The target is a HEPN domain-containing protein.

Target sequence: MKKNREEALRWLDQAEYDLESAKRNYENEIYAYACFMCEQSAQKTLKAYLYFKGERYIWEHSIQKLVEKCKNYDEEITKFLTTGAILDKYYLTTRYPDAIAPPAVPYQSFTRKEAEEAIHLTSELFLFVKNKIIV

Starting nanobody, the binder, numbered sequentially: EVQLVESGGGLVQPGGSLRLSCAASGFTISDYHMSWVRQAPGKGLEWVSYIWRDFNLPNYADSVKGRFTISRDNSKNTLYLQMNSLRAEDTASYYCARENFGRVGNIVWGQGTLVTVSS

Predicted starting complex, target first:
């Protein structure tokens, strides 16, 4: 219990840092990295939850699949399956030109509205998990 | 010395409004993530709102979305919670919290202010 909680809090702390980084990139109009940092934050947030529940060796990177693993402990988390689907697309499309149709490149293909949505969805997930771990 | 002092609680009828204030001293409020946390009688803690340091995109629990608004006035070093359309289930002690990156045990808490929503 104490070791699980301490590990979960480390991951939640890093998730919070990544989400702050997303917000800074958003303020600087660097929307692709804002979306990417949201994906990173959400991934770490869900891993924090799973470590809190005593899971080990979490190799999954898909936010949607991580939500499905968390569902085994808390059905309420399934409300974030759509969040997972949206954020999962940012893992590849923010870093690799071949994941975006030519002539577009990643930094040119993301809007302010997309970054705002990513931040909002990730912040909701973060607060949900925070309420489950810290209390 | 770091302190958070909440005020503005009281008795209000369902559908009413209250504005909570949290005066901070000993630190600059915009340097930290801040939150409002409530505890209903006989219940655990619930983070109802979270505002990121030096950032204008607050976050809300589903239970209060569309009814509560977190804000801050950096010139007064004060955090606010505007609570509208209050319901009986909003009855709780409301705490202002200075969040700590990575350690729950290092959250700085205010003393709380009681909000009672009753006919």
């Amino acid at each position: 219990m104490k070791k699980n909680r301490e590990e979960a809090l480390r991951w939640l702390d890093q998730a919070e840092y990544d989400l702050e980084s997303a917000k800074r990139n958003y303020e600087n109009e660097i929307y692709a990295y804002a979306c990417f940092m949201c994906e990173q934050s959400a991934q770490k947030t869900l891993k924090a939850y799973l470590y809190f529940k005593g899971e080990r060796y979490i190799w999954e990177h898909s936010i949607q699949k991580l939500v499905e693993k968390c569902k085994n402990y808390d059905e309420e988390i399934t409300k974030f399956l759509t969040t997972g689907a949206i954020l999962d697309k940012y893992y590849l499309t923010t870093r690799y030109p071949d994941a975006i149709a030519p002539p577009a490149v990643p930094y040119q293909s993301f809007t302010r509205k997309e970054a705002e949505e990513a931040i909002h969805l990730t912040s909701e997930l973060f607060l949900f998990v925070k309420n489950k771990i810290i209390v | 010395e770091v302190q958070l002092v909440e005020s503005g609680g009281g008795l209000v009828q369902p559908g009413g409004s209250l504005r909570l204030s949290c005066a901070a001293s000993g630190f600059t409020i915009s340097d930290y993530h801040m939150s409002w946390v409530r505890q209903a009688p006989g219940k655990g803690l619930e983070w109802v709102s979270y505002i990121w340091r030096d950032f204008n995109l607050p976050n809300y629990a589903d239970s209060v979305k569309g009814r509560f608004t977190i804000s801050r006035d950096n010139s007064k070093n004060t955090l606010y919670l505007q609570m509208n359309s209050l319901r009986a289930e909003d009855t709780a002690s409301y705490y202002c919290a200075r969040e700590n990156f990575g350690r729950v045990g290092n959250i700085v808490w205010g003393q709380g202010t009681l909000v009672t929503v009753s006919s």

Every structure and binding outcome here is a computer prediction, not a laboratory measurement.

Q: How would you categorise glutamine in place of the binder's Arg53, together with asparagine in place of Gly102?

A: Predicted to reduce affinity, so the starting design remains the parent. Arg53, in CDR2, forms a salt bridge with the target's Glu20, though it also lies near the like-charged Arg24. Gly102, in CDR3, only grazes the target's Asp13. The variant has no reliable pose. Losing the charge pair is a plausible cause, but either edit could be responsible.

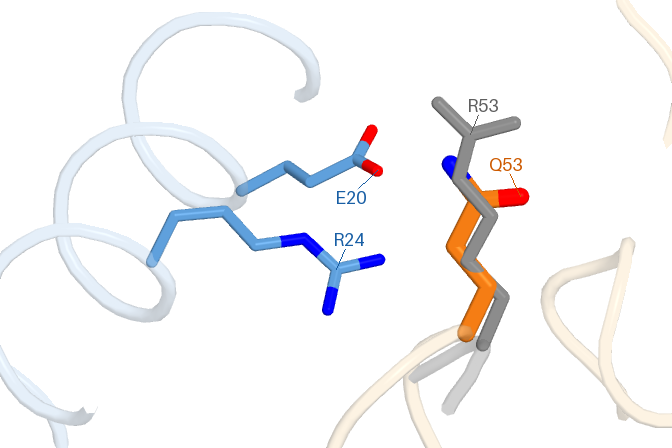
Glutamine at binder position 53, overlaid on the parent's pose near Glu20 and Arg24, with the old side chain gray, the new one orange and target residues blue. In every panel, a dashed line is a polar contact in that particular model; the description keeps to bonds found in a majority of the models.

Q: How would binding shift with isoleucine in place of the binder's Leu57?

A: It would likely weaken. Leu57, in CDR2, just brushes the target's Ile119, and with isoleucine the binder cannot be placed with confidence. Isoleucine branches closer to the backbone, which might strain the loop, but so faint a contact explains little.

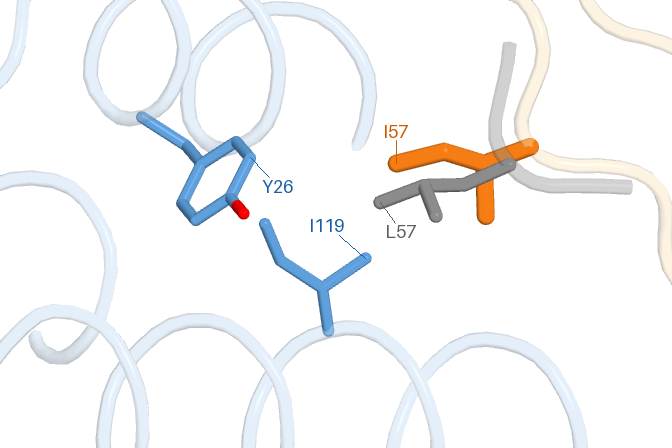
Isoleucine in place of the binder's Leu57, with the target's Tyr26 and Ile119.

Q: Would histidine in place of the binder's Asn59 hurt its grip?

A: Yes, the predicted grip weakens. Asn59, in CDR2, rests against the target's Ser123, while the histidine variant finds no dependable pose. A ring may fit this spot less well than a small amide.

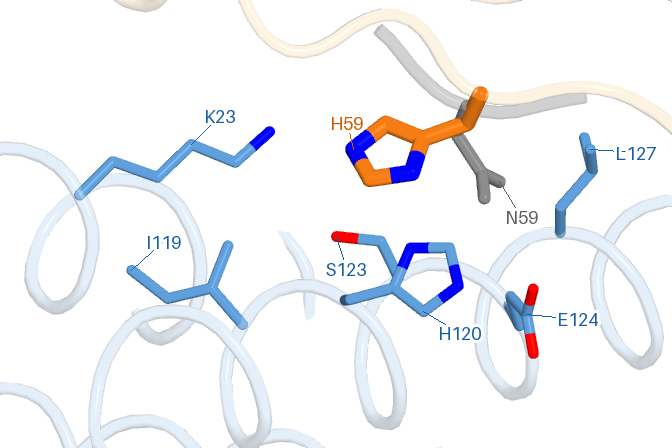
Histidine in place of the binder's Asn59, with target residues including His120, Ser123, Glu124 and Leu127.

Q: Would you expect asparagine in place of the binder's Leu57 to help it engage the target?

A: Yes, it should help, and this variant becomes the parent. Asn57 keeps the faint touch on the target's Ile119 and adds another on Lys23. Nearby, the binder's Phe55 trades the target's Tyr26 for Arg24. A small polar side chain may suit the edge of the interface better than a greasy one, though these contacts do not settle why.

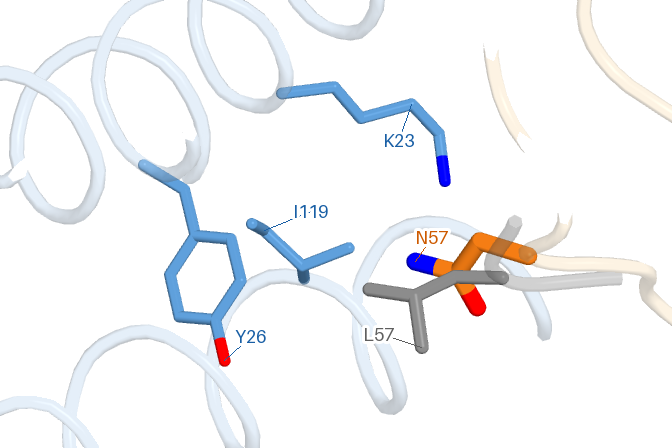
Asparagine in place of the binder's Leu57, with the target's Lys23, Tyr26 and Ile119.

Q: Is lysine in place of the binder's Tyr50, with serine in place of Ile107, predicted to improve on the parent?

A: No, it is a large step backward. Tyr50, in CDR2, hydrogen bonds to the target's Glu16 and lies against Phe126 and Lys130, whereas Ile107, in CDR3, has no lasting target contact. No trustworthy pose emerges. Lysine removes an aromatic surface and could bring positive charge near the target's Lys130, but the serine may also contribute.

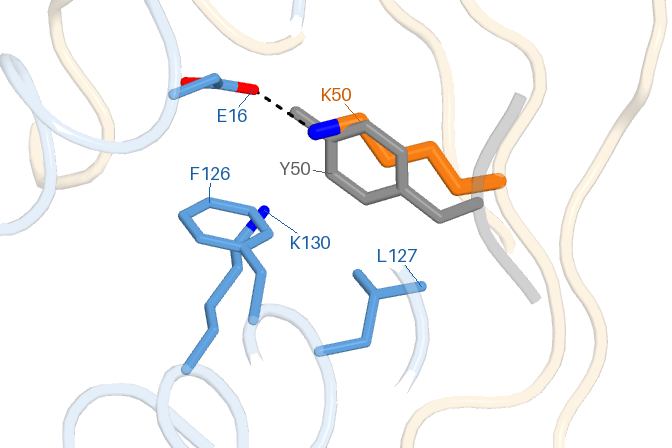
Lysine in place of the binder's Tyr50, with the target's Glu16, Phe126, Leu127 and Lys130.

Q: How would you classify arginine in place of the binder's Asn59, plus valine in place of Arg103?

A: Strongly affinity-reducing, by prediction. In the parent, Asn59 sits against the target's Ser123, and Arg103, in CDR3, makes no consistent contact. The variant's placement is uncertain. Arginine may be too long for position 59, but this round cannot separate the two edits.

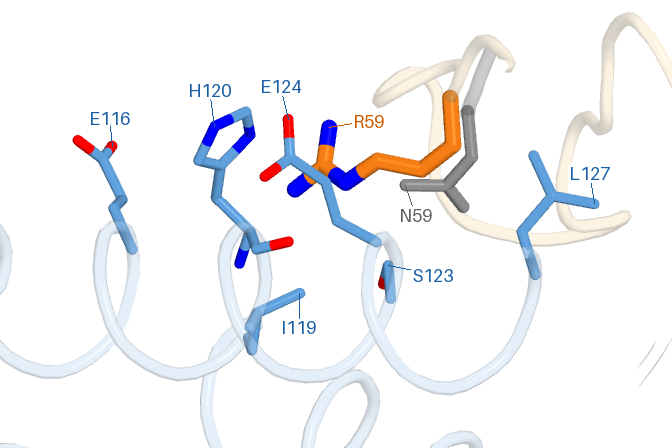
Arginine in place of the binder's Asn59, with target residues including His120, Ser123, Glu124 and Leu127.

Q: What happens to binding with glutamate in place of the binder's Asn100?

A: It would probably strengthen a great deal, and the edit joins Asn57 in the new parent. Asn100, in CDR3, has no steady hold on the target, and Glu100 merely grazes the target's Glu16, hardly a natural partner for another acid.

The clearer changes are elsewhere in the binder. His33, in CDR1, goes from leaning on the target's Glu16 to hydrogen bonding with it, and Tyr50 picks up Leu127. Framework residue Trp47 loses the target's Lys130 and swaps a backbone hydrogen bond to Asn131 for packing against it. The benefit may therefore be indirect, through how the binder is seated.

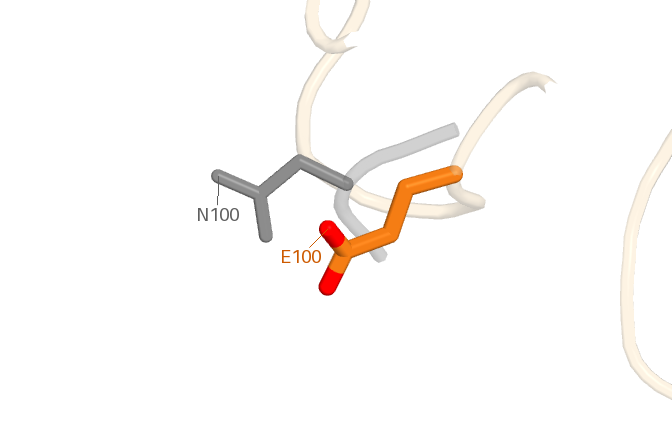
Glutamate in place of the binder's Asn100, with no target residue close enough to draw.

Q: Would tyrosine in place of the binder's Glu99, with glutamate in place of Gly102, harm its hold?

A: Yes, the modelled hold is much weaker. In CDR3, Glu99 forms a salt bridge with the target's Lys130, and Gly102 now makes a backbone hydrogen bond to the target's Glu16. The variant lacks a convincing pose. Tyrosine gives up a charge pair, and glutamate adds an acid beside an acidic patch. Either could be costly.

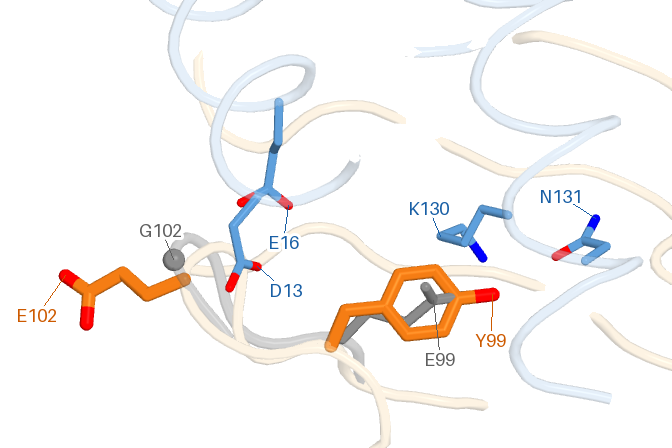
Tyrosine at binder position 99 and glutamate at 102, overlaid on the parent's pose with the target's Asp13, Glu16, Lys130 and Asn131.

Q: Should isoleucine in place of the binder's Glu100 help engagement?

A: No, it is expected to hinder it. Ile100 skims the target's Glu16 just as Glu100 does, and the only new feature is that the binder's Asp62 comes near the like-charged Glu124 of the target. Direct contact does not explain why glutamate beats both asparagine and isoleucine, so its charge may matter to the loop itself.

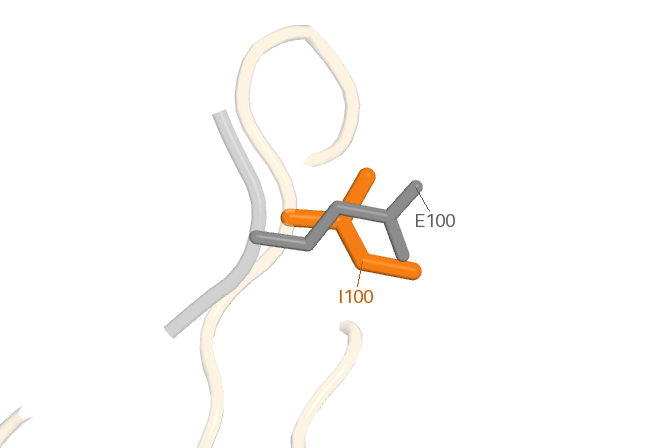
Isoleucine in place of the binder's Glu100, with no target residue within drawing range.

Q: Does leucine in place of the binder's Arg103 come out ahead of the parent?

A: No, it is predicted to fall far behind. Arg103 now lightly touches the target's Asp13 and Glu16, and with leucine there is no credible pose. A positive charge near these acids may help even without a salt bridge. That would also fit the earlier variant carrying valine here.

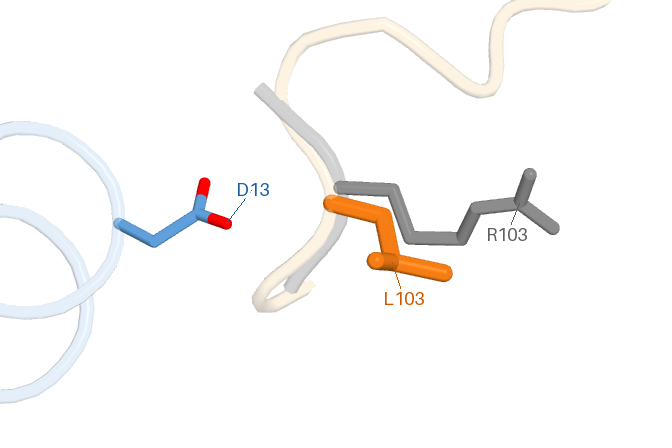
Leucine in place of the binder's Arg103, with the target's Asp13.

Q: How would you categorise phenylalanine in place of the binder's Tyr50, along with isoleucine in place of Val104?

A: Predicted to enhance affinity, and both edits are carried into the new parent. Tyr50 by now only packs against the target's Leu127, which Phe50 does too, so the hydroxyl looks dispensable. In CDR3, Ile104 keeps valine's contacts with the target's Leu12, Asp13 and Glu16, including a backbone hydrogen bond to Asp13. It loses Lys130 but reaches Phe126 and Ile134. Both edits plausibly suit this hydrophobic patch, though neither can be credited alone.

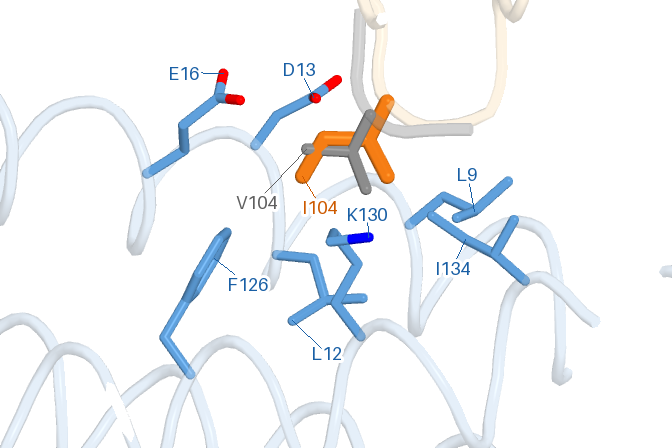
Isoleucine in place of the binder's Val104, with target residues including Leu12, Asp13, Glu16, Phe126 and Ile134.

Q: How would binding respond to tyrosine in place of the binder's Arg53 and aspartate in place of Glu99?

A: It would likely weaken sharply. The parent's Arg53 pairs with the target's Glu20, and its Glu99 with the target's Lys130. The variant yields no reliable pose. Tyrosine carries no charge, and aspartate keeps its charge on a shorter arm, so both salt bridges may suffer. Their shares of the loss are unknown.

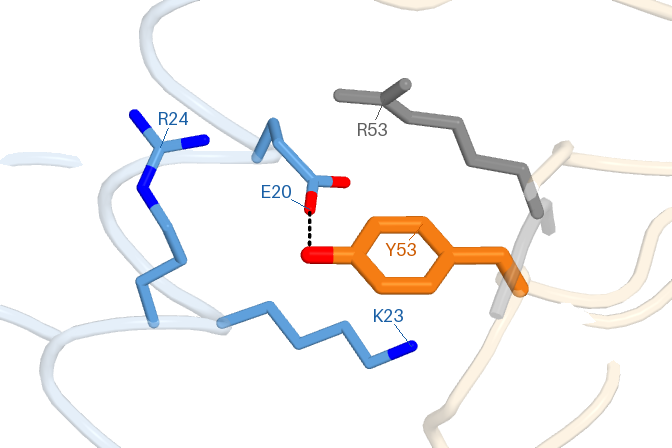
Tyrosine in place of the binder's Arg53, with the target's Glu20, Lys23 and Arg24.

Q: Would threonine in place of the binder's Asn59 loosen its grip?

A: Yes, considerably, according to the prediction. Asn59 now rests on the target's Leu127, and Thr59 adds Ser123 and Glu124. In the binder's framework, Leu45 gains the target's Val135, while Trp47 gains Lys130 and returns from packing on Asn131 to a backbone hydrogen bond with it. However, the binder's Phe50 loses the target's Leu127, and Ile104 loses Glu16. The branched side chain may shift the binder at the expense of more useful packing.

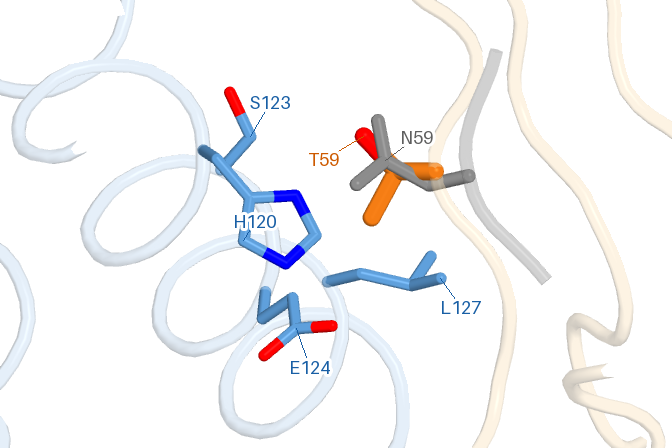
Threonine in place of the binder's Asn59, with the target's His120, Ser123, Glu124 and Leu127.

Q: Would you expect methionine in place of the binder's Phe101 to aid engagement?

A: No, predicted engagement is much poorer. Both side chains, in CDR3, lie against the target's Glu16, Tyr17 and Glu20. The binder's Trp47 gains the target's Ile134, but Trp52 loses both its packing and its hydrogen bond with Glu20. A rigid ring may support this cluster in a way that flexible methionine cannot.

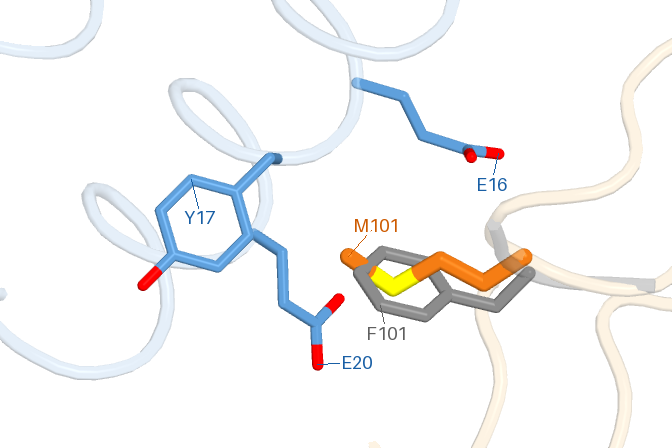
Methionine in place of the binder's Phe101, with the target's Glu16, Tyr17 and Glu20.

Q: Is isoleucine in place of the binder's Arg53 a predicted improvement on the parent?

A: No, it is a major setback. Isoleucine cannot form arginine's salt bridge to the target's Glu20, and the pose becomes uncertain. Since this edit comes alone, it suggests that the bridge outweighs any repulsion from the target's Arg24, in keeping with the glutamine and tyrosine variants.

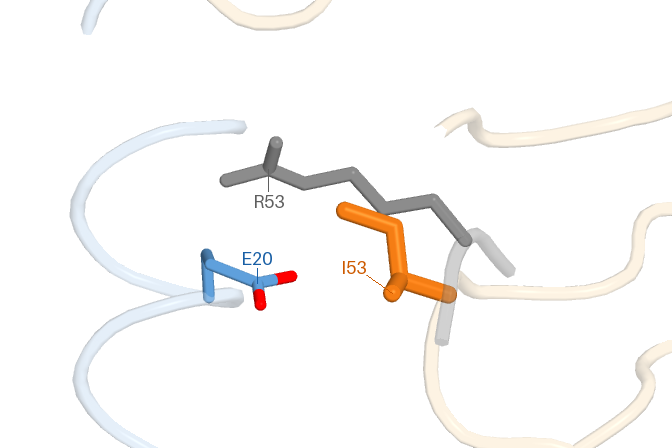
Isoleucine in place of the binder's Arg53, with the target's Glu20.

Q: How would you classify methionine in place of the binder's Glu99?

A: Heavily affinity-reducing, as modelled. Methionine has a similar length but no charge to pair with the target's Lys130, and no dependable pose is found. Alongside the tyrosine and aspartate variants, this suggests a need for both charge and reach, although only methionine is tested alone.

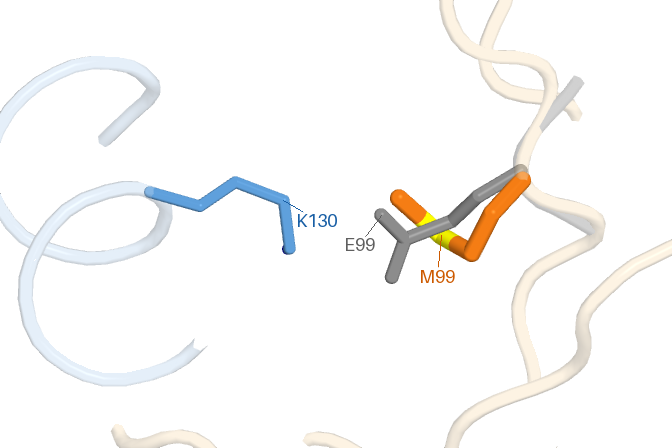
Methionine at binder position 99, overlaid on the parent's pose with the target's Lys130.

Q: How would binding shift with arginine in place of the binder's Asn59, on its own?

A: It would probably weaken greatly. Arg59 keeps asparagine's contact with the target's Leu127, packs against His120 and Glu124, and forms a hydrogen bond to the former and a salt bridge to the latter. The binder's Ile104 also regains the target's Lys130. Yet its Trp52 loses the target's Glu16 and Glu20, including the hydrogen bond, and its Asp54 comes near the like-charged Glu20. As with threonine, local gains seem to be paid for elsewhere.

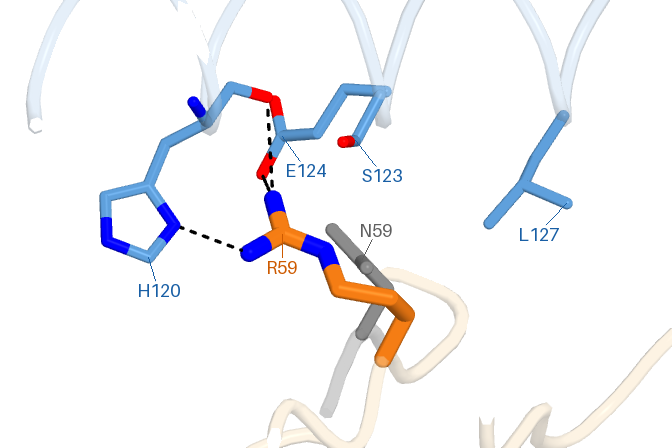
Arginine in place of the binder's Asn59, with the target's His120, Ser123, Glu124 and Leu127.

The best design overall carries Phe50, Asn57, Glu100 and Ile104. It is predicted to bind far better than the start, with a confidently modelled interface.

Its sequence: EVQLVESGGGLVQPGGSLRLSCAASGFTISDYHMSWVRQAPGKGLEWVSFIWRDFNNPNYADSVKGRFTISRDNSKNTLYLQMNSLRAEDTASYYCAREEFGRIGNIVWGQGTLVTVSS

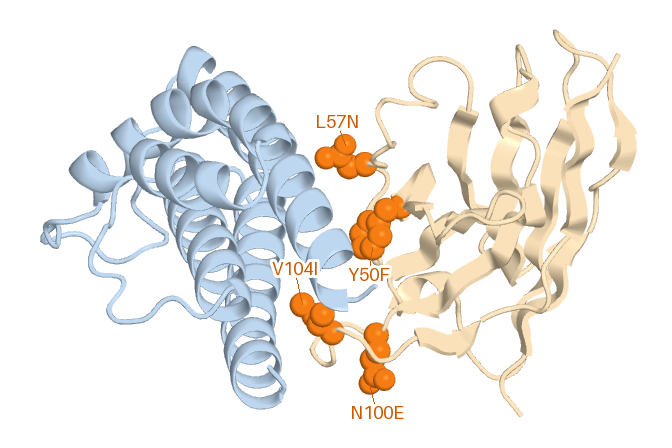
The final complex, with the target pale blue, the binder pale orange and side chains that differ from the start as orange spheres.

On this largely helical site, the predictions favor matched charges around a set of aromatic and hydrophobic contacts. The binder's Arg53 should face the target's Glu20, and its Glu99 should face Lys130. Its Asp54, Asp62 and Lys65 also pair with the target's Arg24, Lys79 and Glu124, respectively, though no edit tests them.

The target's Glu16 is a hub, with hydrogen bonds to the binder's His33 and Gly102 backbone and packing from Trp52, Phe101 and Ile104. The predictions favor keeping a ring at binder position 101, a positive charge at 103 and Trp52's hold on the target's Glu20. For the hydrophobic patch of the target's Leu12, Phe126, Leu127 and Ile134, they favor the binder's Phe50 and Ile104 as a pair. They also prefer asparagine at binder positions 57 and 59, and glutamate at 100, whose large benefit seems indirect.

The edits to avoid are those that strip charge from binder positions 53, 99, 100 or 103, or that add contacts at 59 while disturbing the aromatic residues at 50 and 52.